Interviewer: The target is the minor capsid protein from Ligilactobacillus, or possibly one domain of it: MATDLQAVLADNIQKELNISLVAGFLDPRKPNSIALTRLPGSHVVDEDYNGTQDVLYNFEITMQVASGDYSALKKAQEQLFVISDYLESITDLKEYDEKGQEVTKDFEFETLEVQSAPAELMADLKTVRCGLEIGVTVLKNRYKRSN

The starting minibinder is: SRRYYTWDEIEEIFERFEEENGLDNAKEKLRRFKRLKRGKESVNEREIKQKLFFMARRNGLDPDVVDEFFRRYYSQ

The predicted pose of the binder on its target:
């Protein structure tokens, strides 16, 4: 479930912003790479008698640039602001198959919170990693599952 | 600059939005949203709009009703 949401979110970001990112972890061999990573802390926030749940999933979007390359760092931060602005504008998350038809999902997008401004997360002698954290809330039913 | 709303303002937004669009259960929807945002004194406009888009979509409303609502009542 969280993996499916991660893939859908990544696809929506890539298509709308015309950028490439990895649903997973950064590849240290690729400069200026972008990743969307699932974070811990996901949980059911609320549930009713019918098994209808509000579920929070936490993600991080990260970029990696060469240490000491301040122009690249500035560009990465600017790109993360663009991604943040887009994420806050989302009204729905849709998945399409190869024929362009919308795929039925066992979740429905509710809201997305960008939890911080883009910030430097880690730095070592070779690389600087910057990113932002997001929380995505979806509606799902405990008793209905895909497959 | 993003506009933020207090919980009193959000309650008014939910009640007015539901009244204008023939929806019900504003209090229950507000309670669920407040639980999602527990610990916050205010919520930014974009998150509120996302929740209203969700509500509109589930009730078959034109998605434009959310932006029109904010333009009408909450524009500067």
């Amino acid at each position: 479930m969280a993996t499916d949401l991660q893939a859908v979110l990544a696809d929506n970001i890539q298509k709308e912003l015309n950028i490439s990112l990895v649903a997973g972890f950064l590849d240290p061999r690729k400069p200026n790479s972008i990743a969307l990573t699932r974070l811990p802390g996901s949980h059911v926030v609320d549930e009713d008698y019918n098994g209808t749940q509000d579920v929070l999933y936490n993600f991080e979007i990260t970029m990696q640039v060469a240490s000491g390359d301040y122009s690249a760092l500035k560009k990465a931060q600017e790109q993360l602001f663009v991604i943040s602005d887009y994420l806050e504008s989302i009204t729905d998350l849709k998945e399409y198959d190869e024929k362009g038809q919308e795929v039925t999902k066992d979740f429905e997008f509710e809201t997305l919170e960008v939890q911080s401004a883009p910030a430097e997360l880690m730095a070592d002698l070779k690389t600087v990693r910057c990113g932002l954290e997001i929380g995505v809330t979806v509606l799902k039913n405990r008793y209905k599952r895909s497959n | 600059s993003r506009r933020y709303y207090t919980w009193d303002e959000i309650e008014e937004i939910f009640e007015r939005f539901e009244e204008e669009n023939g929806l019900d259960n504003a209090k229950e929807k507000l309670r669920r949203f407040k639980r999602l945002k527990r610990g916050k004194e205010s919520v930014n406009e974009r998150e509120i709009k996302q929740k209203l888009f969700f509500m509109a979509r589930r009730n078959g409303l034109d998605p434009d009703v959310v932006d029109e609502f904010f333009r009408r009542y909450y524009s500067q």

Designer: All structures and binding effects here are computed, not measured.

Interviewer: The first trial is S75A, at a binder loop residue with no steady target contact. Claim: variant and parent sequence bind about equally. True or false?

Designer: True, as predicted. Alanine makes no steady contact either, so the parent sequence stays.

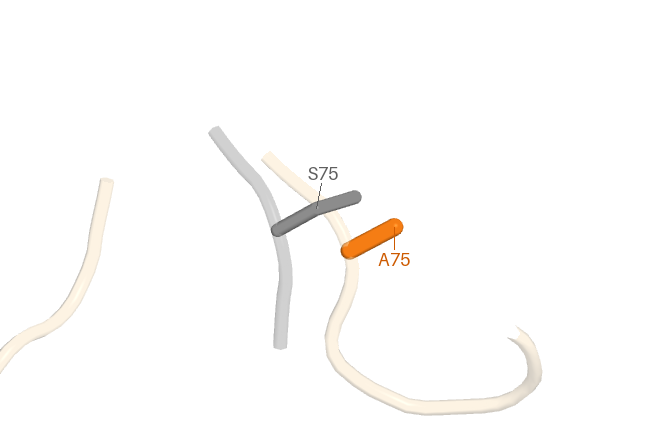
S75A, with no target residue close enough to draw; close-ups show old side chains gray, new ones orange and target residues blue. Dashes in these pictures mark polar contacts in a single prediction; the discussion ignores those that don't recur across predictions.

Interviewer: The binder's E47, in helix 3, lies against the target's E113. Could E47Q cost some grip?

Designer: No, the predicted grip tightens. Glutamine keeps that contact without the negative charge, probably relieving repulsion, although the binder's R35 loses contact with target V45. E47Q enters the parent sequence.

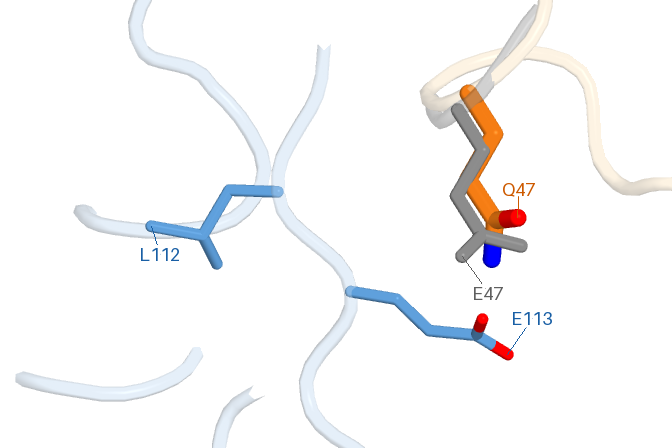
E47Q beside target L112 and E113.

Interviewer: Next is R32S+R35N+K37D+R46D. Binder R32, K37 and R46 form salt bridges to target D54, E113 and D85/E88 respectively, while R35 touches D46. Will the variant bind worse?

Designer: Yes, far worse in the prediction, with no reliable placement on the target. Removing positive charges and adding negative ones probably suits this acidic surface poorly, but no single mutation can be blamed.

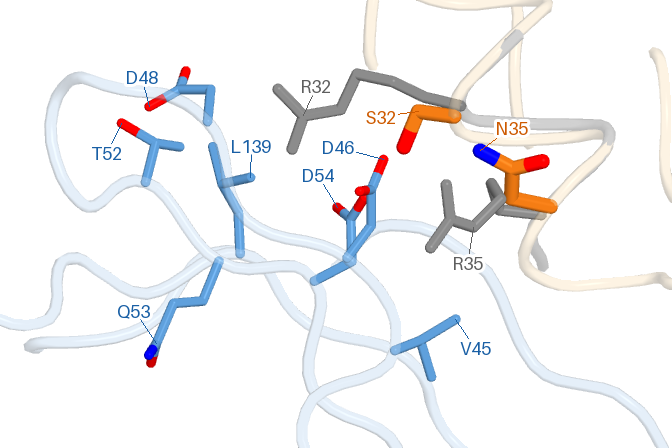
R32S and R35N, overlaid on the earlier design's pose, near target V45, D46 and D54.

Interviewer: Binder E9, in helix 1, has no steady target contact. Is E9Q affinity-enhancing, affinity-reducing or affinity-neutral?

Designer: Affinity-neutral, by computation, and it isn't kept. Q9 also stays off the interface, so removing a negative charge seems to depend on location for its benefit.

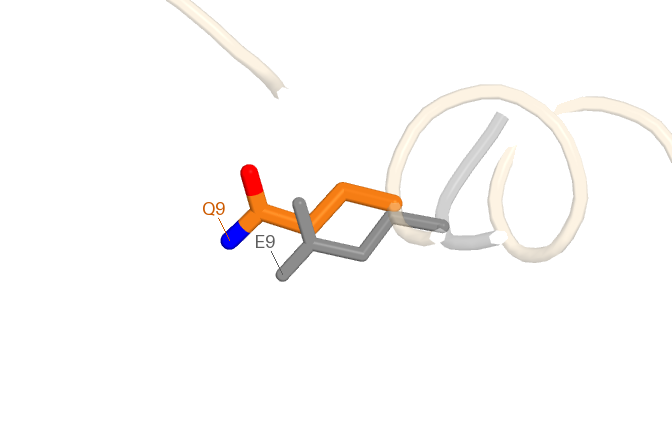
E9Q, with no target residue within drawing range.

Interviewer: Now R32Y+R35K+L36F+Q50Y. Binder R32 bridges to target D54, R35 touches D46, and L36 rests against V45, D54 and T137. Binder Q50 hydrogen-bonds to the backbone of L87, E88, I90 and L112. Claim: binding stays about equal. True or false?

Designer: False; predicted binding is far worse, and the binder's position becomes uncertain. The aromatic rings may crowd the interface, and tyrosine cannot reproduce glutamine's amide hydrogen bonds, but these effects aren't separated.

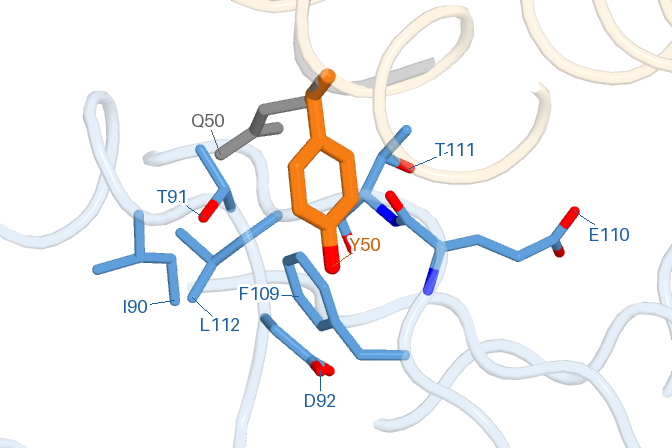
Q50Y, overlaid on the earlier design's pose, near target I90, T111 and L112.

Interviewer: Binder R58, in helix 3, has a salt bridge to target E108. Could R58Q loosen the grip?

Designer: No, the modelled grip stays about as before. Glutamine only grazes target E108 and L139, so the bridge seems dispensable, perhaps because the binder's R57 also pairs with E108. The parent sequence keeps R58.

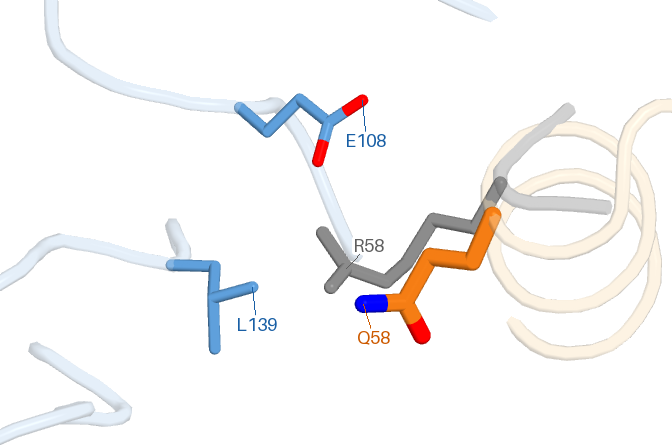
R58Q near target E108 and L139.

Interviewer: Binder L36, in helix 2, contacts target V45, D54 and T137. Will L36I bind worse?

Designer: No, it is predicted to bind better, and it joins the parent sequence. Isoleucine touches D54 and T137 but not V45, while binder R58 gains packing against E108. Its branched shape may fit better, though the contacts don't clearly explain the gain.

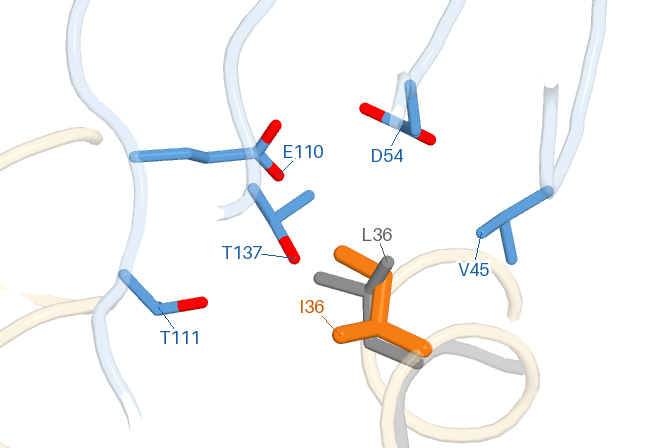
L36I among target V45, D54 and T137.

Interviewer: Binder R32, also in helix 2, pairs with target D54. How would you categorise R32Q's effect on affinity?

Designer: Strongly affinity-reducing in the model, leaving no dependable binding position. Glutamine is polar but uncharged, so the salt bridge looks essential. Losing R32 could alone account for both earlier setbacks that replaced it.

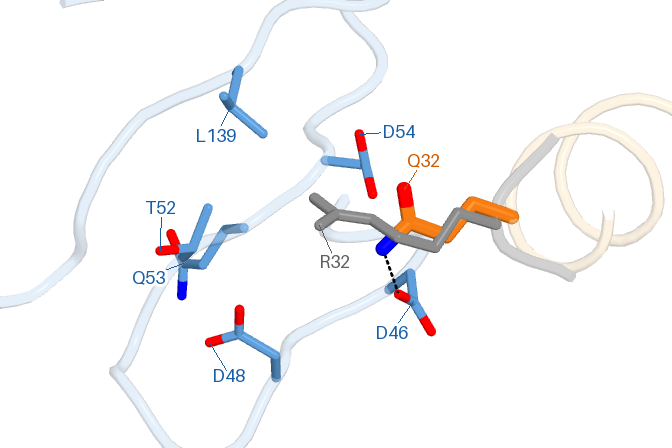
R32Q near target D46 and D54.

Interviewer: Take F33L+R35M+K37N+K40Y. Binder F33 brushes target T111, R35 bridges to D46, and K37 and K40 both bridge to E113. Claim: this binds about as well as the parent sequence. True or false?

Designer: False; it is expected to bind far worse, with no trustworthy arrangement of the complex. Losing the positive partners of D46 and E113 together is a plausible cause, though F33L may contribute.

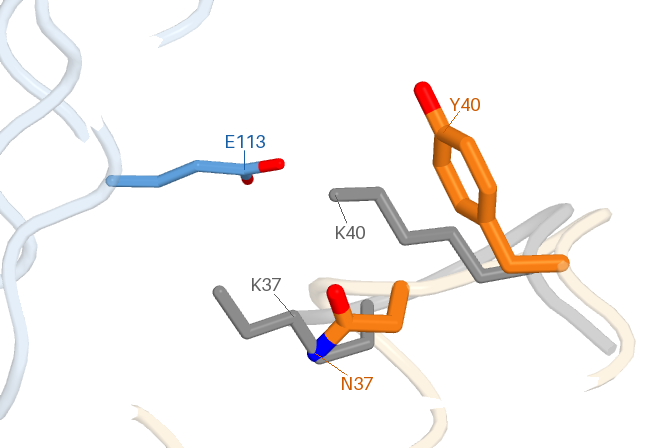
K40Y and K37N, overlaid on the earlier design's pose, beside target E113.

Interviewer: In R2K+Q47M+F53Y+R57N, binder R2 has no steady contact, Q47 touches target E113, and F53 touches T91. Binder R57 bridges to D92 and E108 and hydrogen-bonds to the backbone of T91 and F109. Could this cost some grip?

Designer: Yes, the predicted grip loosens sharply, and the docking is unreliable. Short, neutral asparagine is unlikely to replace arginine's network, but R57N is never tried alone.

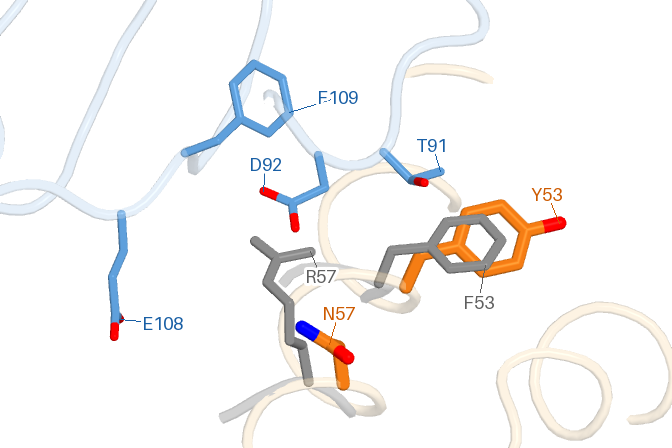
R57N and F53Y near target T91, D92, E108 and F109.

Interviewer: Then F33Y+R46I+F54V+R58N. Binder F33 skims target T111, R46 bridges to D85 and E88, F54 covers E108, E110 and L139, and R58 contacts E108 and L139. Will it bind worse?

Designer: Yes, far worse by prediction, with no credible placement. Valine offers less surface than phenylalanine, and isoleucine cannot pair with acids. Either could matter, as could the other mutations.

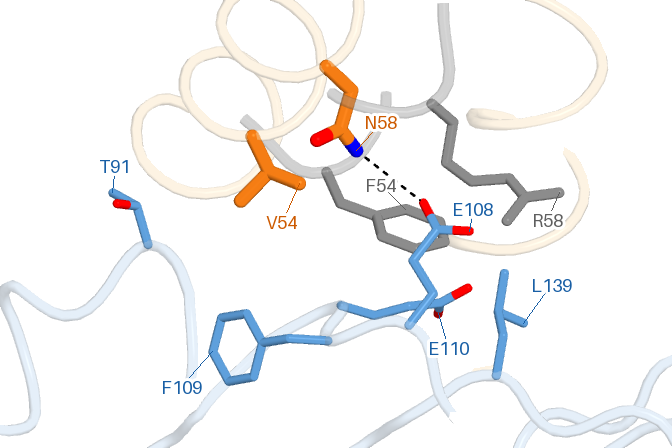
F54V and R58N near target E108, E110 and L139.

Interviewer: Binder K40, in a loop, bridges to target E113. Does K40R enhance affinity, reduce it or leave it alone?

Designer: It is computed to be neutral and isn't carried forward. Arginine keeps the bridge, suggesting either positive side chain serves. Binder R35 meanwhile trades packing against D46 for a hydrogen bond to V45's backbone.

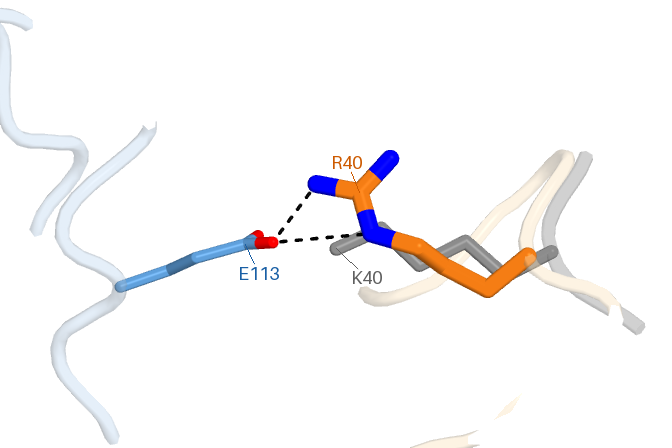
K40R beside target E113.

Interviewer: Consider R2N+K37M+R46K+F53H. Binder R2 lacks steady contact, K37 bridges to target E113, and F53 touches T91. Binder R46 bridges to D85 and E88 and bonds to D85's backbone. Claim: binding is about equal. True or false?

Designer: False; predicted binding improves, and this becomes the parent sequence. N2 stays off the interface, M37 lightly touches target T111, K46 bridges only to E88, and H53 still meets T91. Binder Q50 gains a hydrogen bond to E88's backbone, while R58 loses packing against E108.

No single mutation can take the credit, and the contacts don't readily explain the gain. The bridges from position 37 and to target D85 do appear expendable here.

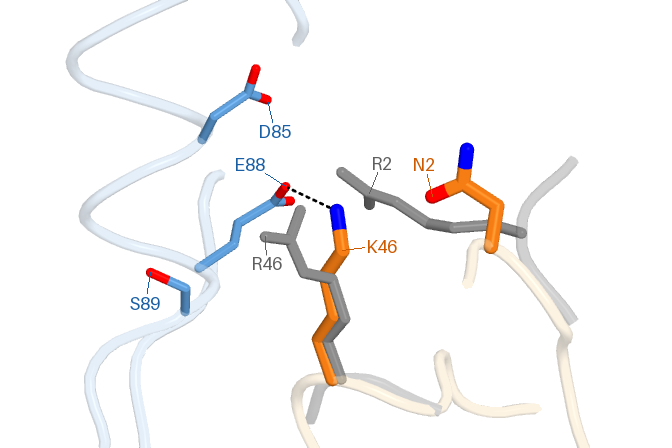
R46K and R2N, with target D85, E88 and S89.

Interviewer: Binder E41 is a loop residue without steady target contact. Could E41S weaken the hold?

Designer: No, the expected hold is about the same. Serine doesn't engage the target either, and E41 stays.

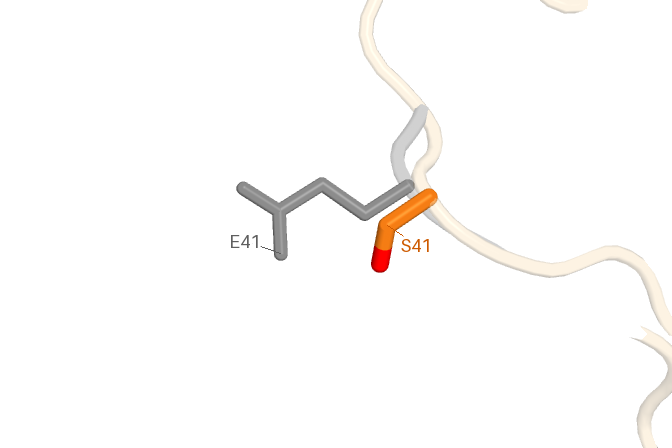
E41S, with no target residue near enough to show.

Interviewer: Binder Y4, in another loop, also lacks steady contact. Will Y4R bind worse?

Designer: No, about equally in the model. The added positive charge finds no steady partner on the target, and it isn't adopted.

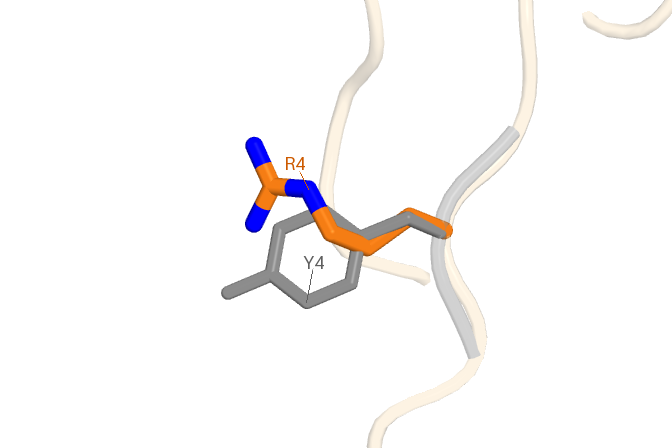
Y4R, with no target residue in drawing range.

Interviewer: Binder I36 sits against target D54 and T137. Which category is I36D: enhancing, reducing or neutral?

Designer: Strongly affinity-reducing, as predicted, so I36 stays. Aspartate hydrogen-bonds to target T111 and T137 but lies close to E110's negative charge. Binder R35 shifts toward V45 and D54, while Q47 and Q50 lose packing against E113 and L112. Repulsion and the cost of burying a charge probably outweigh the new bonds.

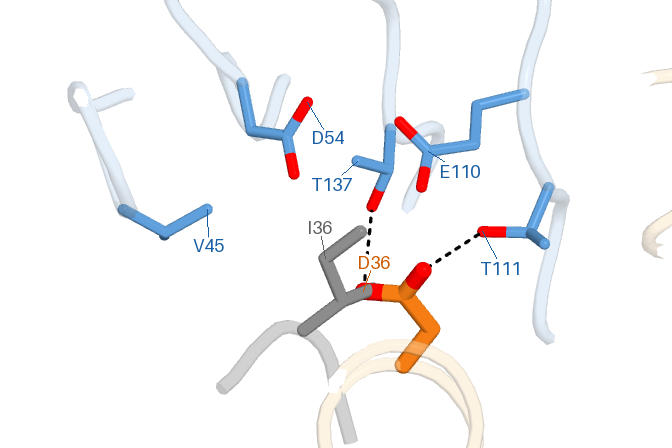
I36D among target D54, E110, T111 and T137.

Interviewer: Binder L61, in a loop, has no steady target contact. Claim: L61V binds about as well as the parent sequence. True or false?

Designer: True, by prediction, and it isn't kept. Valine stays off the interface, and binder R58 regains packing against E108 without evident benefit.

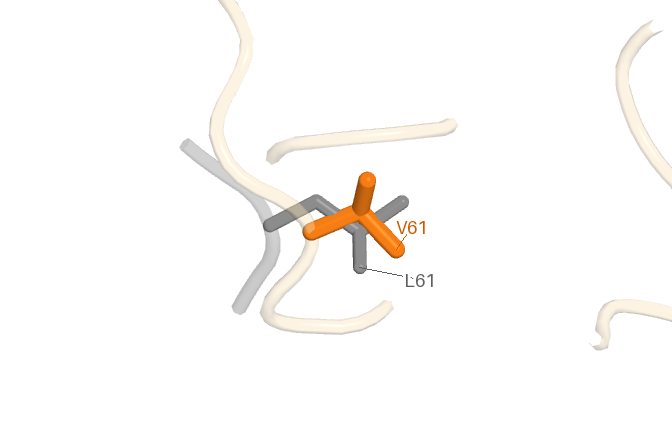
L61V, with no target residue close enough to appear.

Interviewer: Which design is best overall?

Designer: The one carrying R2N+L36I+K37M+R46K+E47Q+F53H, predicted to bind far better than the start, with a confidently modelled interface: SNRYYTWDEIEEIFERFEEENGLDNAKEKLRRFKRIMRGKESVNEKQIKQKLHFMARRNGLDPDVVDEFFRRYYSQ

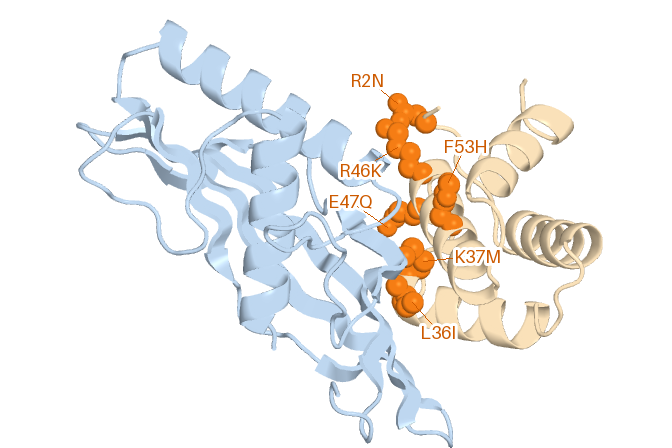
The final complex, with the target pale blue, the binder pale orange and side chains that differ from the start as orange spheres.

Interviewer: What does this target want from a binder?

Designer: The predictions favor positive side chains placed against its acids. The clearest case is binder R32, which pairs with target D54 and, in the final design, D46. Binder R31 and R35 also meet D46, lysine or arginine at 40 meets E113, K46 meets E88, and K51 meets E110.

Among those charges, they favor nonpolar isoleucine at binder position 36 and neutral glutamine at 47. The final interface also retains Q50's backbone hydrogen bonds, F54's aromatic packing and R57's network, though these are only changed in groups.

They disfavor neutralising R32, putting acids at 36 or 47, and stripping several salt bridges without regard to which ones. Binder R58 tolerates glutamine, and single mutations away from the interface make little predicted difference.